Tuning a minibinder against a DnaB-like helicase domain

The starting design is a 79-residue minibinder that lays two helices against a mostly helical patch of its target, a DnaB-like helicase N-terminal domain-containing protein from the Pseudomonas aeruginosa group. Every structure and binding outcome here is a computed prediction, with no assay behind it.

The target sequence is: MSRELYSEEAEFGVLGAILQSALQQNQALVDEALSSVTAADFYFEDNAALFQAIKDCYEEGIPVDPVTVGVVRDVLPSGAKLIPYAGNIARNVPSVSYTHL

The starting binder is: PKNMTPAERKEQRAMVRKIVRHAAILAVKKYRAGKFGSRKEMVADFLDLIGLFAEIHGVDDEEGALQLAREFVAEFLAQ

Predicted structure:
Amino acid sequence: MSRELYSEEAEFGVLGAILQSALQQNQALVDEALSSVTAADFYFEDNAALFQAIKDCYEEGIPVDPVTVGVVRDVLPSGAKLIPYAGNIARNVPSVSYTHL
Amino acid sequence: PKNMTPAERKEQRAMVRKIVRHAAILAVKKYRAGKFGSRKEMVADFLDLIGLFAEIHGVDDEEGALQLAREFVAEFLAQ
Repeated sequence: MSRELYSEEAEFGVLGAILQSALQQNQALVDEALSSVTAADFYFEDNAALFQAIKDCYEEGIPVDPVTVGVVRDVLPSGAKLIPYAGNIARNVPSVSYTHL
Repeated sequence: PKNMTPAERKEQRAMVRKIVRHAAILAVKKYRAGKFGSRKEMVADFLDLIGLFAEIHGVDDEEGALQLAREFVAEFLAQ
């Protein structure tokens, strides 16, 4: 089992970057991220499911945001509600690394 | 929350409008697919989601976002 292959913080960082890029209407960065990452790249089930819901919105032309993604998928595999989960990731992670407060 | 510049507030209002509009389309679609027992139930659920949206994004005019949500839902139901 390789520790270099997964990190909860790295997964939050990827998901947060996608959500923040979408919020900032940086479509090129959203396109690049969604072309280079797959659901199988996520070790944590909630993150894989969140990524898939983001990708589903993206492929349908639905703007990516915790709310729109959460309307598409309400609950994550753990039982957590998607909107608060994704909102926390979007608010607290991507442009603020763990080396940042 | 509230050290936003006028330009940042304008950007926030545009983002709010865009996201709330698309979320309203999805909510009405779910209603027409039979996912809610009534229009009132769908509207209440949708307004709860917009409240969460406002919290997530630090929206300074939450009541304005909720009013947009009501207006978009009414518009899309009339179509």

Along the binder's first helix, Met15 meets the target's Leu23, Lys18 and His22 lie against its Pro63, and Ile19 rests on its Asp65. Farther along, Leu26 and Lys30 reach the surface around target Val71. From the second helix, Leu49, Leu52 and Ile56 gather around target Ile83, Phe53 covers target Asp65 and Val67, and His57 hydrogen-bonds to that same aspartate. Each round makes one mutation in the parent, meaning the best binder design so far.

What does E55D do to the second helix, where Glu55 only grazes the target's Arg91? It is predicted to diminish binding, so the parent stays. The variant cannot be placed reliably on the target. Aspartate keeps the charge but is shorter and less comfortable in a helix, and either difference could matter.

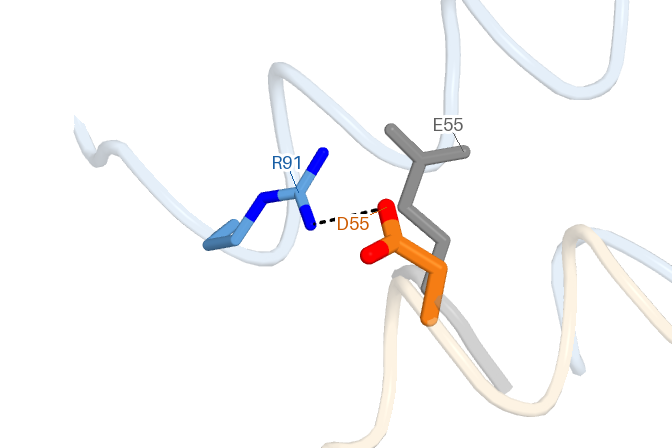
E55D beside target Arg91, with the old side chain in gray, the new one in orange and the target in blue. Dashes in these pictures mark polar contacts in a single prediction; the text goes by what most predictions agree on, which may be fewer bonds.

How does H22Q fare, replacing the histidine ring that lies against target Pro63? The mutation is expected to reduce affinity and is set aside. No dependable bound arrangement emerges. Perhaps a flexible glutamine settles against the proline less readily than a flat ring does.

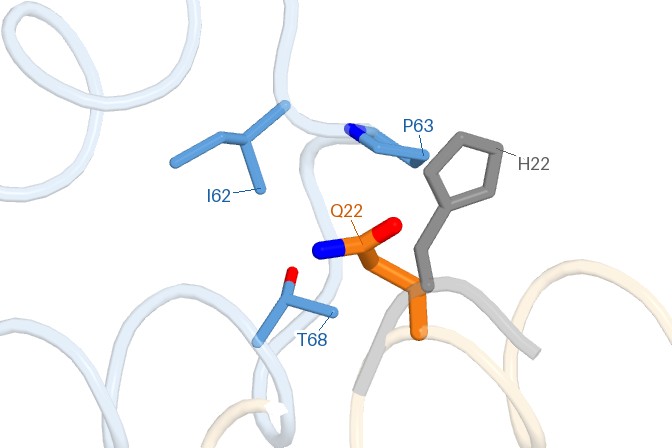
H22Q with the target's Ile62, Pro63 and Thr68.

Binder Lys18 also leans on target Pro63, so what happens with K18V? Diminished binding is the prediction, and lysine stays. The variant's position on the target is uncertain, but a short, branched valine plausibly lacks the reach this site needs.

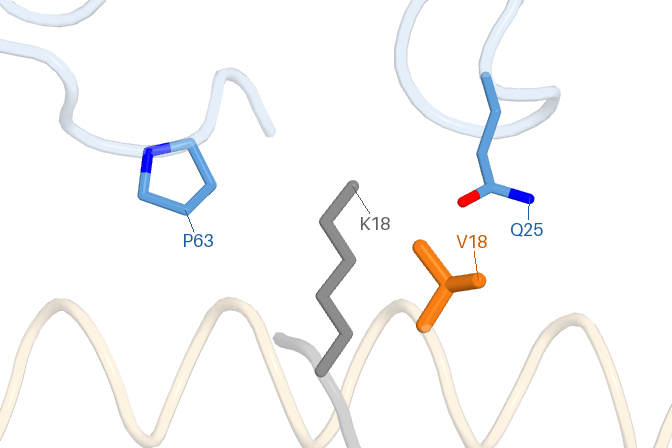
K18V near the target's Gln25 and Pro63.

And if the same lysine, resting on target Pro63, is changed by K18R? This is predicted to boost binding greatly, and the variant becomes the parent. Arg18 now lies against Gln25, in a target loop. Its long chain and broad, flat guanidinium tip probably cover surface that lysine and valine serve less well.

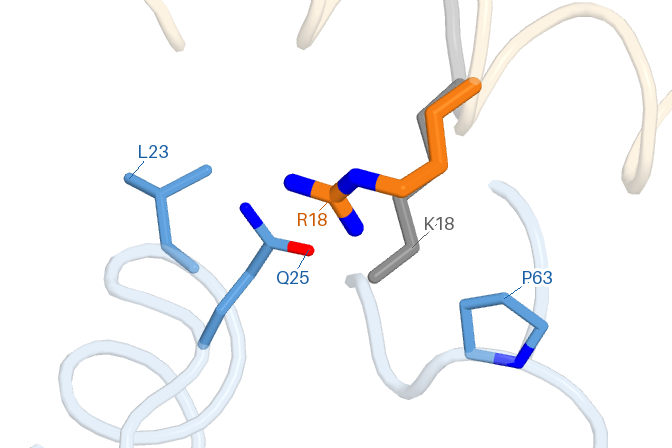
K18R with the target's Leu23, Gln25 and Pro63.

What comes of L26W, at a leucine nestled among the target's Ile62, Thr68, Val71 and Val72? Expected affinity drops sharply, so Leu26 is kept. The tryptophan variant finds no clear seat on the target. Leucine appears to fill this largely nonpolar hollow already, leaving too little room for an indole ring.

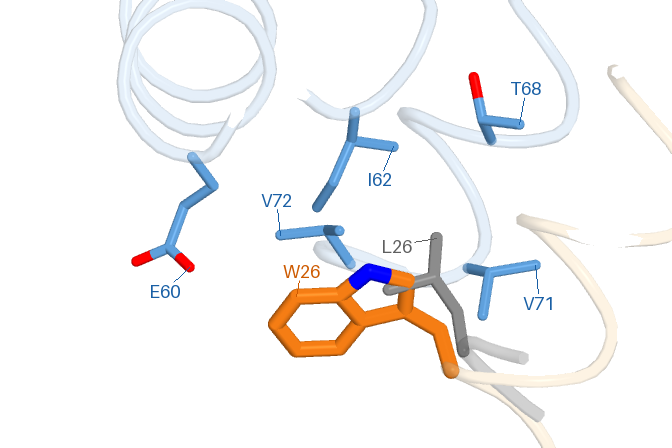
L26W among the target's Glu60, Ile62, Thr68, Val71 and Val72.

Binder Lys29 has no steady contact with the target in this parent, so how does K29H turn out? It is predicted to diminish binding severely and is dropped. With no trustworthy model of the bound variant, contacts do not explain the loss. One possibility is that lysine's positive charge attracts the nearby target Glu60, which a shorter, mostly neutral histidine would do poorly.

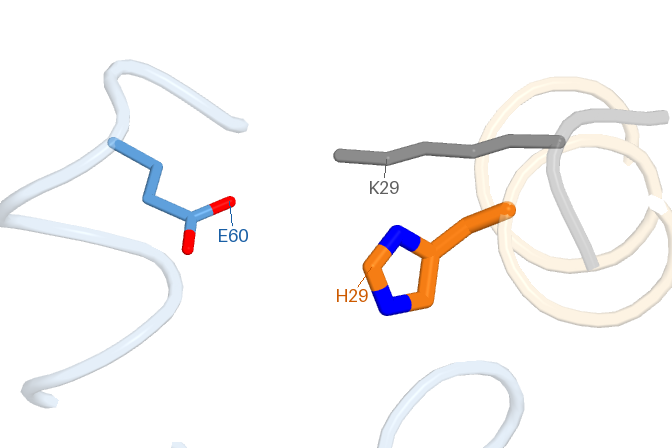
K29H laid onto the parent's pose, beside target Glu60.

What about E55V, which removes the charge from the glutamate brushing target Arg91? It probably reduces predicted affinity, though the call is uncertain, and the parent stands. Valine makes similarly faint contact with that arginine. Like aspartate, it is shorter than glutamate and less suited to a helix, which may be the common thread.

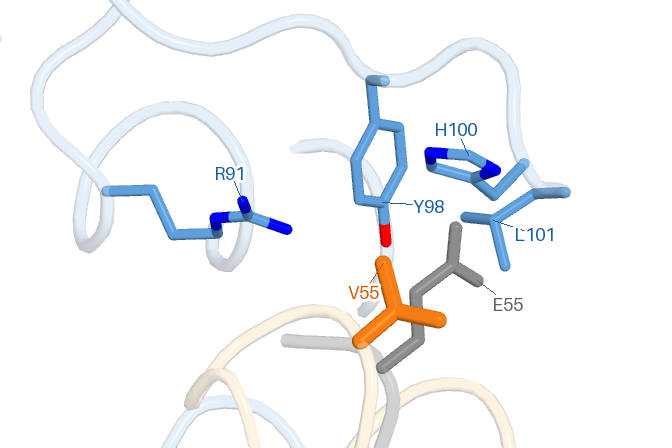
E55V with the target's Arg91, Tyr98, His100 and Leu101.

How does the interface respond to I19N, where isoleucine rests on target Asp65? The mutation is expected to reduce affinity greatly, and Ile19 remains. The variant's binding mode is unresolved. Although the neighbor is charged, the position seems to need nonpolar bulk, and burying an amide is costly unless it finds well-aligned hydrogen bonds.

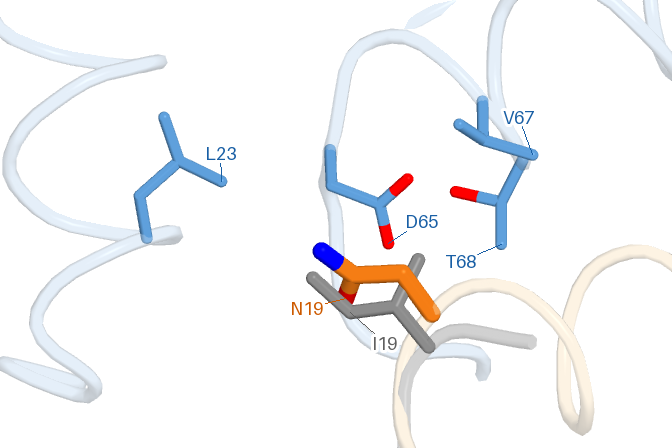
I19N amid the target's Leu23, Asp65, Val67 and Thr68.

What follows from I56L, an exchange of isomers at a residue sitting against target Gly87? Binding is predicted to diminish steeply, so isoleucine stays. Leucine keeps that contact and also reaches target Pro66, so the contacts alone do not account for the result. Moving the branch point outward may spoil a close fit.

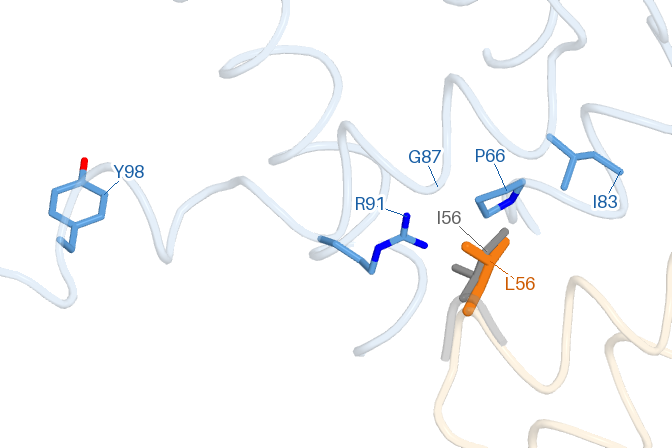
I56L with the target's Pro66, Ile83, Gly87, Arg91 and Tyr98.

Binder Met15 lies against target Leu23, so what does an aromatic ring do there in M15Y? Predicted binding is essentially unchanged, and methionine is retained. Tyr15 holds the leucine contact and adds a hydrogen bond to target Asp65. Binder Arg18 and Ile19 both gain contact with target Pro63, but Arg18 leaves target Gln25. The gains and the loss may simply cancel.

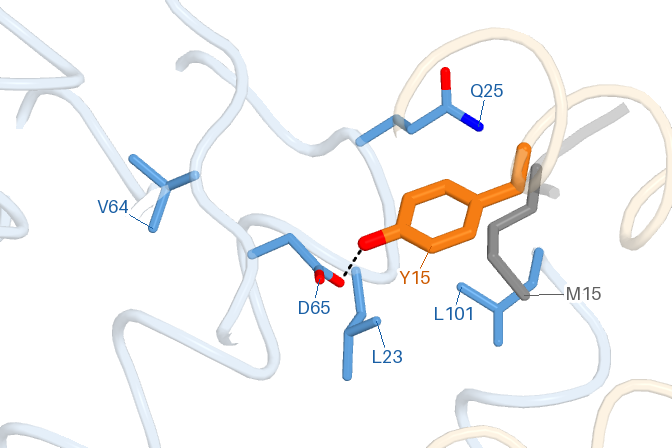
M15Y with the target's Leu23, Gln25, Val64, Asp65 and Leu101.

What happens when H22G removes the side chain lying on target Pro63? Affinity is expected to be greatly enhanced, and this variant, which also carries Arg18, is the new parent. Gly22 just skims the target's Ile62, Pro63 and Thr68. Around it, binder Arg18 gains target Pro63, binder Ile25 meets target Ile62, and binder Lys29 forms a salt bridge with target Glu60, although binder Ile56 loses target Gly87. Glycine usually destabilizes a helix, but here it likely lets the first helix settle closer to the target loop.

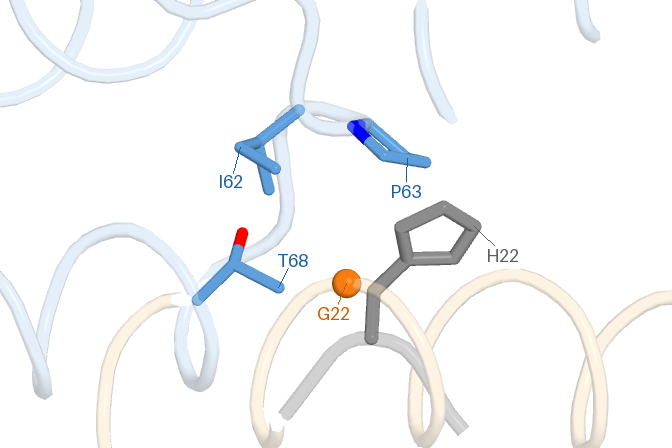
H22G opposite the target's Ile62, Pro63 and Thr68.

How does G22N go, putting a small polar side chain where glycine skims target Ile62, Pro63 and Thr68? It is predicted to diminish binding heavily, and the parent keeps glycine. No convincing complex emerges. The amide probably takes up space that the helix needs for its close approach.

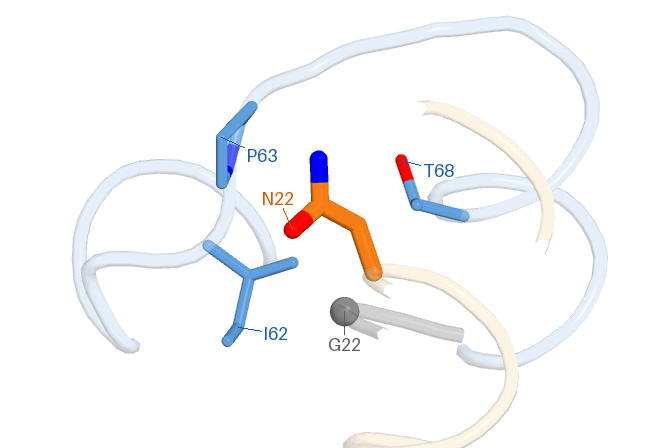
G22N facing the target's Ile62, Pro63 and Thr68.

And G22A, which adds a methyl group at that same light contact? Expected affinity is again much reduced, so Gly22 stays. Ala22 presses on target Pro63, while binder Leu26 and Ile56 regain target Val72 and Gly87, respectively. However, binder Ile25 loses target Ile62, and the salt bridge from binder Lys29 to target Glu60 disappears. Even a methyl seems enough to push the binder back toward its earlier seating.

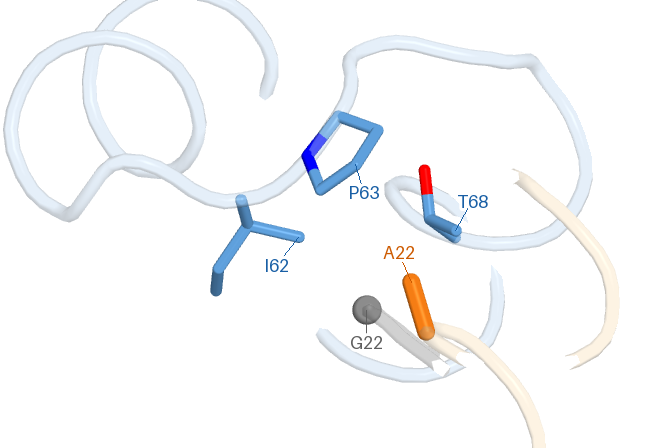
G22A next to the target's Ile62, Pro63 and Thr68.

Binder Ile56 now makes only glancing contact with target Pro66 and Ile83, so what does I56W bring? The prediction is strongly diminished binding, and the mutation is discarded. Tryptophan spreads over the target's Pro66, Gly87, Ala90 and Arg91. As with leucine, wider contact does not help, which suggests that isoleucine's compact shape matters more than coverage.

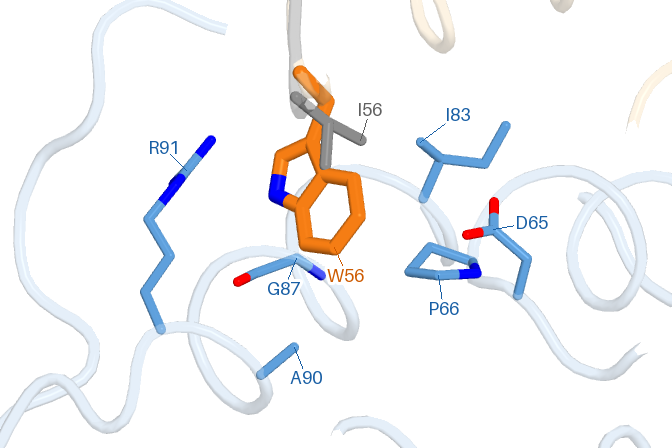
I56W with the target's Asp65, Pro66, Ile83, Gly87, Ala90 and Arg91.

What is the effect of A23W, at an alanine that sits against target Thr68? It is expected to reduce affinity by a wide margin, leaving the parent as it is. The variant has no well-defined placement. Alanine faces directly into the interface, where so large a ring would likely hold the proteins apart.

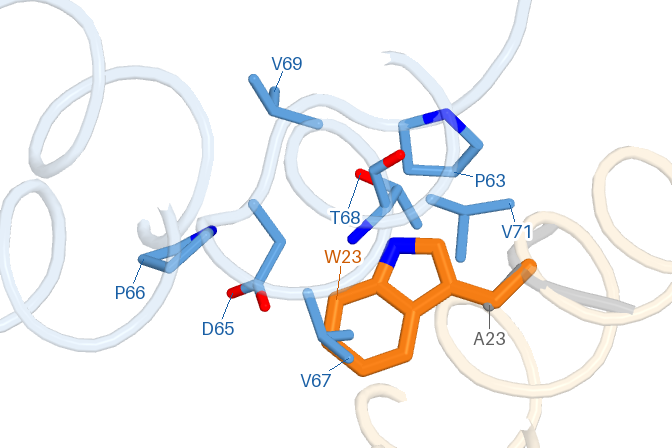
A23W laid onto the parent's pose, with target residues including Pro63, Asp65, Thr68 and Val71.

What does L49K do, swapping the leucine on target Ile83 for a charged residue? It is predicted to boost binding and joins Arg18 and Gly22 in the parent. Lys49 keeps the isoleucine contact, adds target Val71 and forms a salt bridge with target Asp74. Its hydrocarbon stem apparently does leucine's job while its charged tip reaches an acid at the edge of the patch.

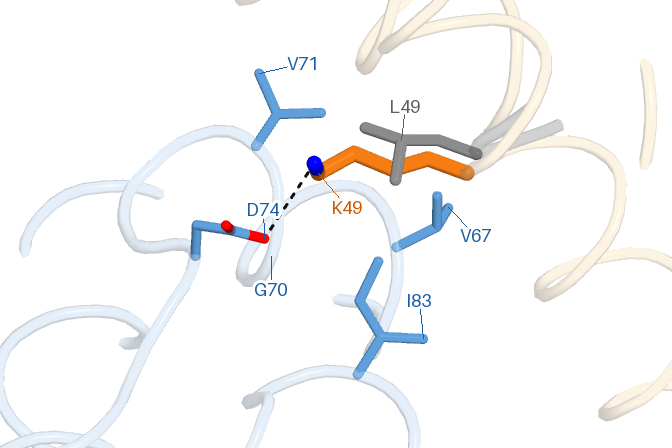
L49K with the target's Val67, Gly70, Val71, Asp74 and Ile83.

Binder Ala44 has no steady contact with the target, so how does A44E turn out? Expected affinity stays about level, and the mutation is not carried forward. Glutamate finds no lasting partner either, presumably because it points into solvent.

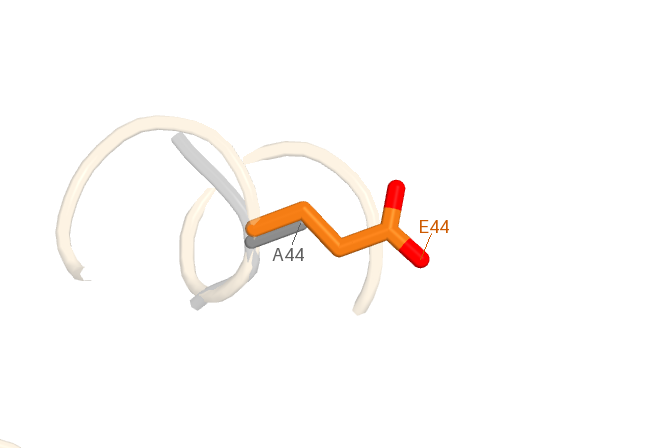
A44E on the binder, with no target residue close enough to draw.

The best design of the series is K18R/H22G/L49K, which has a confidently modelled interface and is predicted to bind far better than the start. Its sequence is: PKNMTPAERKEQRAMVRRIVRGAAILAVKKYRAGKFGSRKEMVADFLDKIGLFAEIHGVDDEEGALQLAREFVAEFLAQ

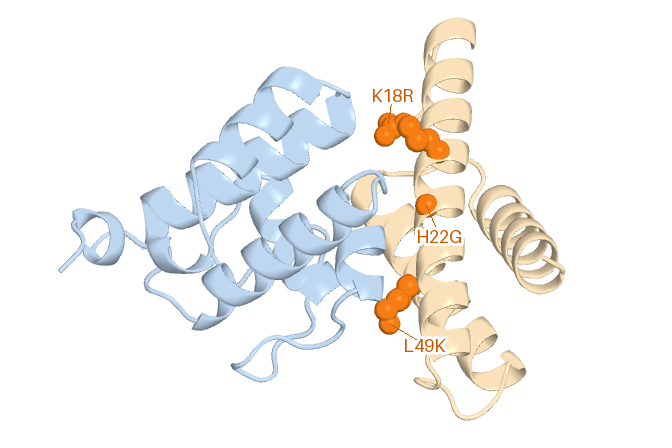
The whole final complex, with the target in pale blue, the binder in pale orange and the K18R/H22G/L49K positions as orange spheres.

The predictions favor a binder whose first helix lies close against the target's Ile62 and Pro63 loop and the neighboring Thr68. That means glycine at binder position 22, where even alanine is costly, and a small residue such as alanine at 23. Medium-sized nonpolar side chains flank this spot, with binder Ile19 on target Asp65, Ile25 on target Ile62, and Leu26 among target Ile62, Thr68 and Val71. Binder position 15 accepts either methionine or tyrosine against target Leu23.

On the second helix, the favored design places Leu52 and Ile56 against target Ile83 and Phe53 against target Val67, while His57 hydrogen-bonds to target Asp65, though of these only position 56 is varied here. Long, positively charged side chains suit the rim: Arg18 against the target's Gln25 and Pro63, Lys29 paired with its Glu60, Lys49 paired with its Asp74, and Lys30 hydrogen-bonded to the backbone of its Val71.

The predictions disfavor tryptophan at binder positions 23, 26 and 56, leucine at 56, asparagine at 19, and the shorter replacements tried at 18, 29 and 55. In these models, the target rewards close fit and well-placed positive charge over added bulk.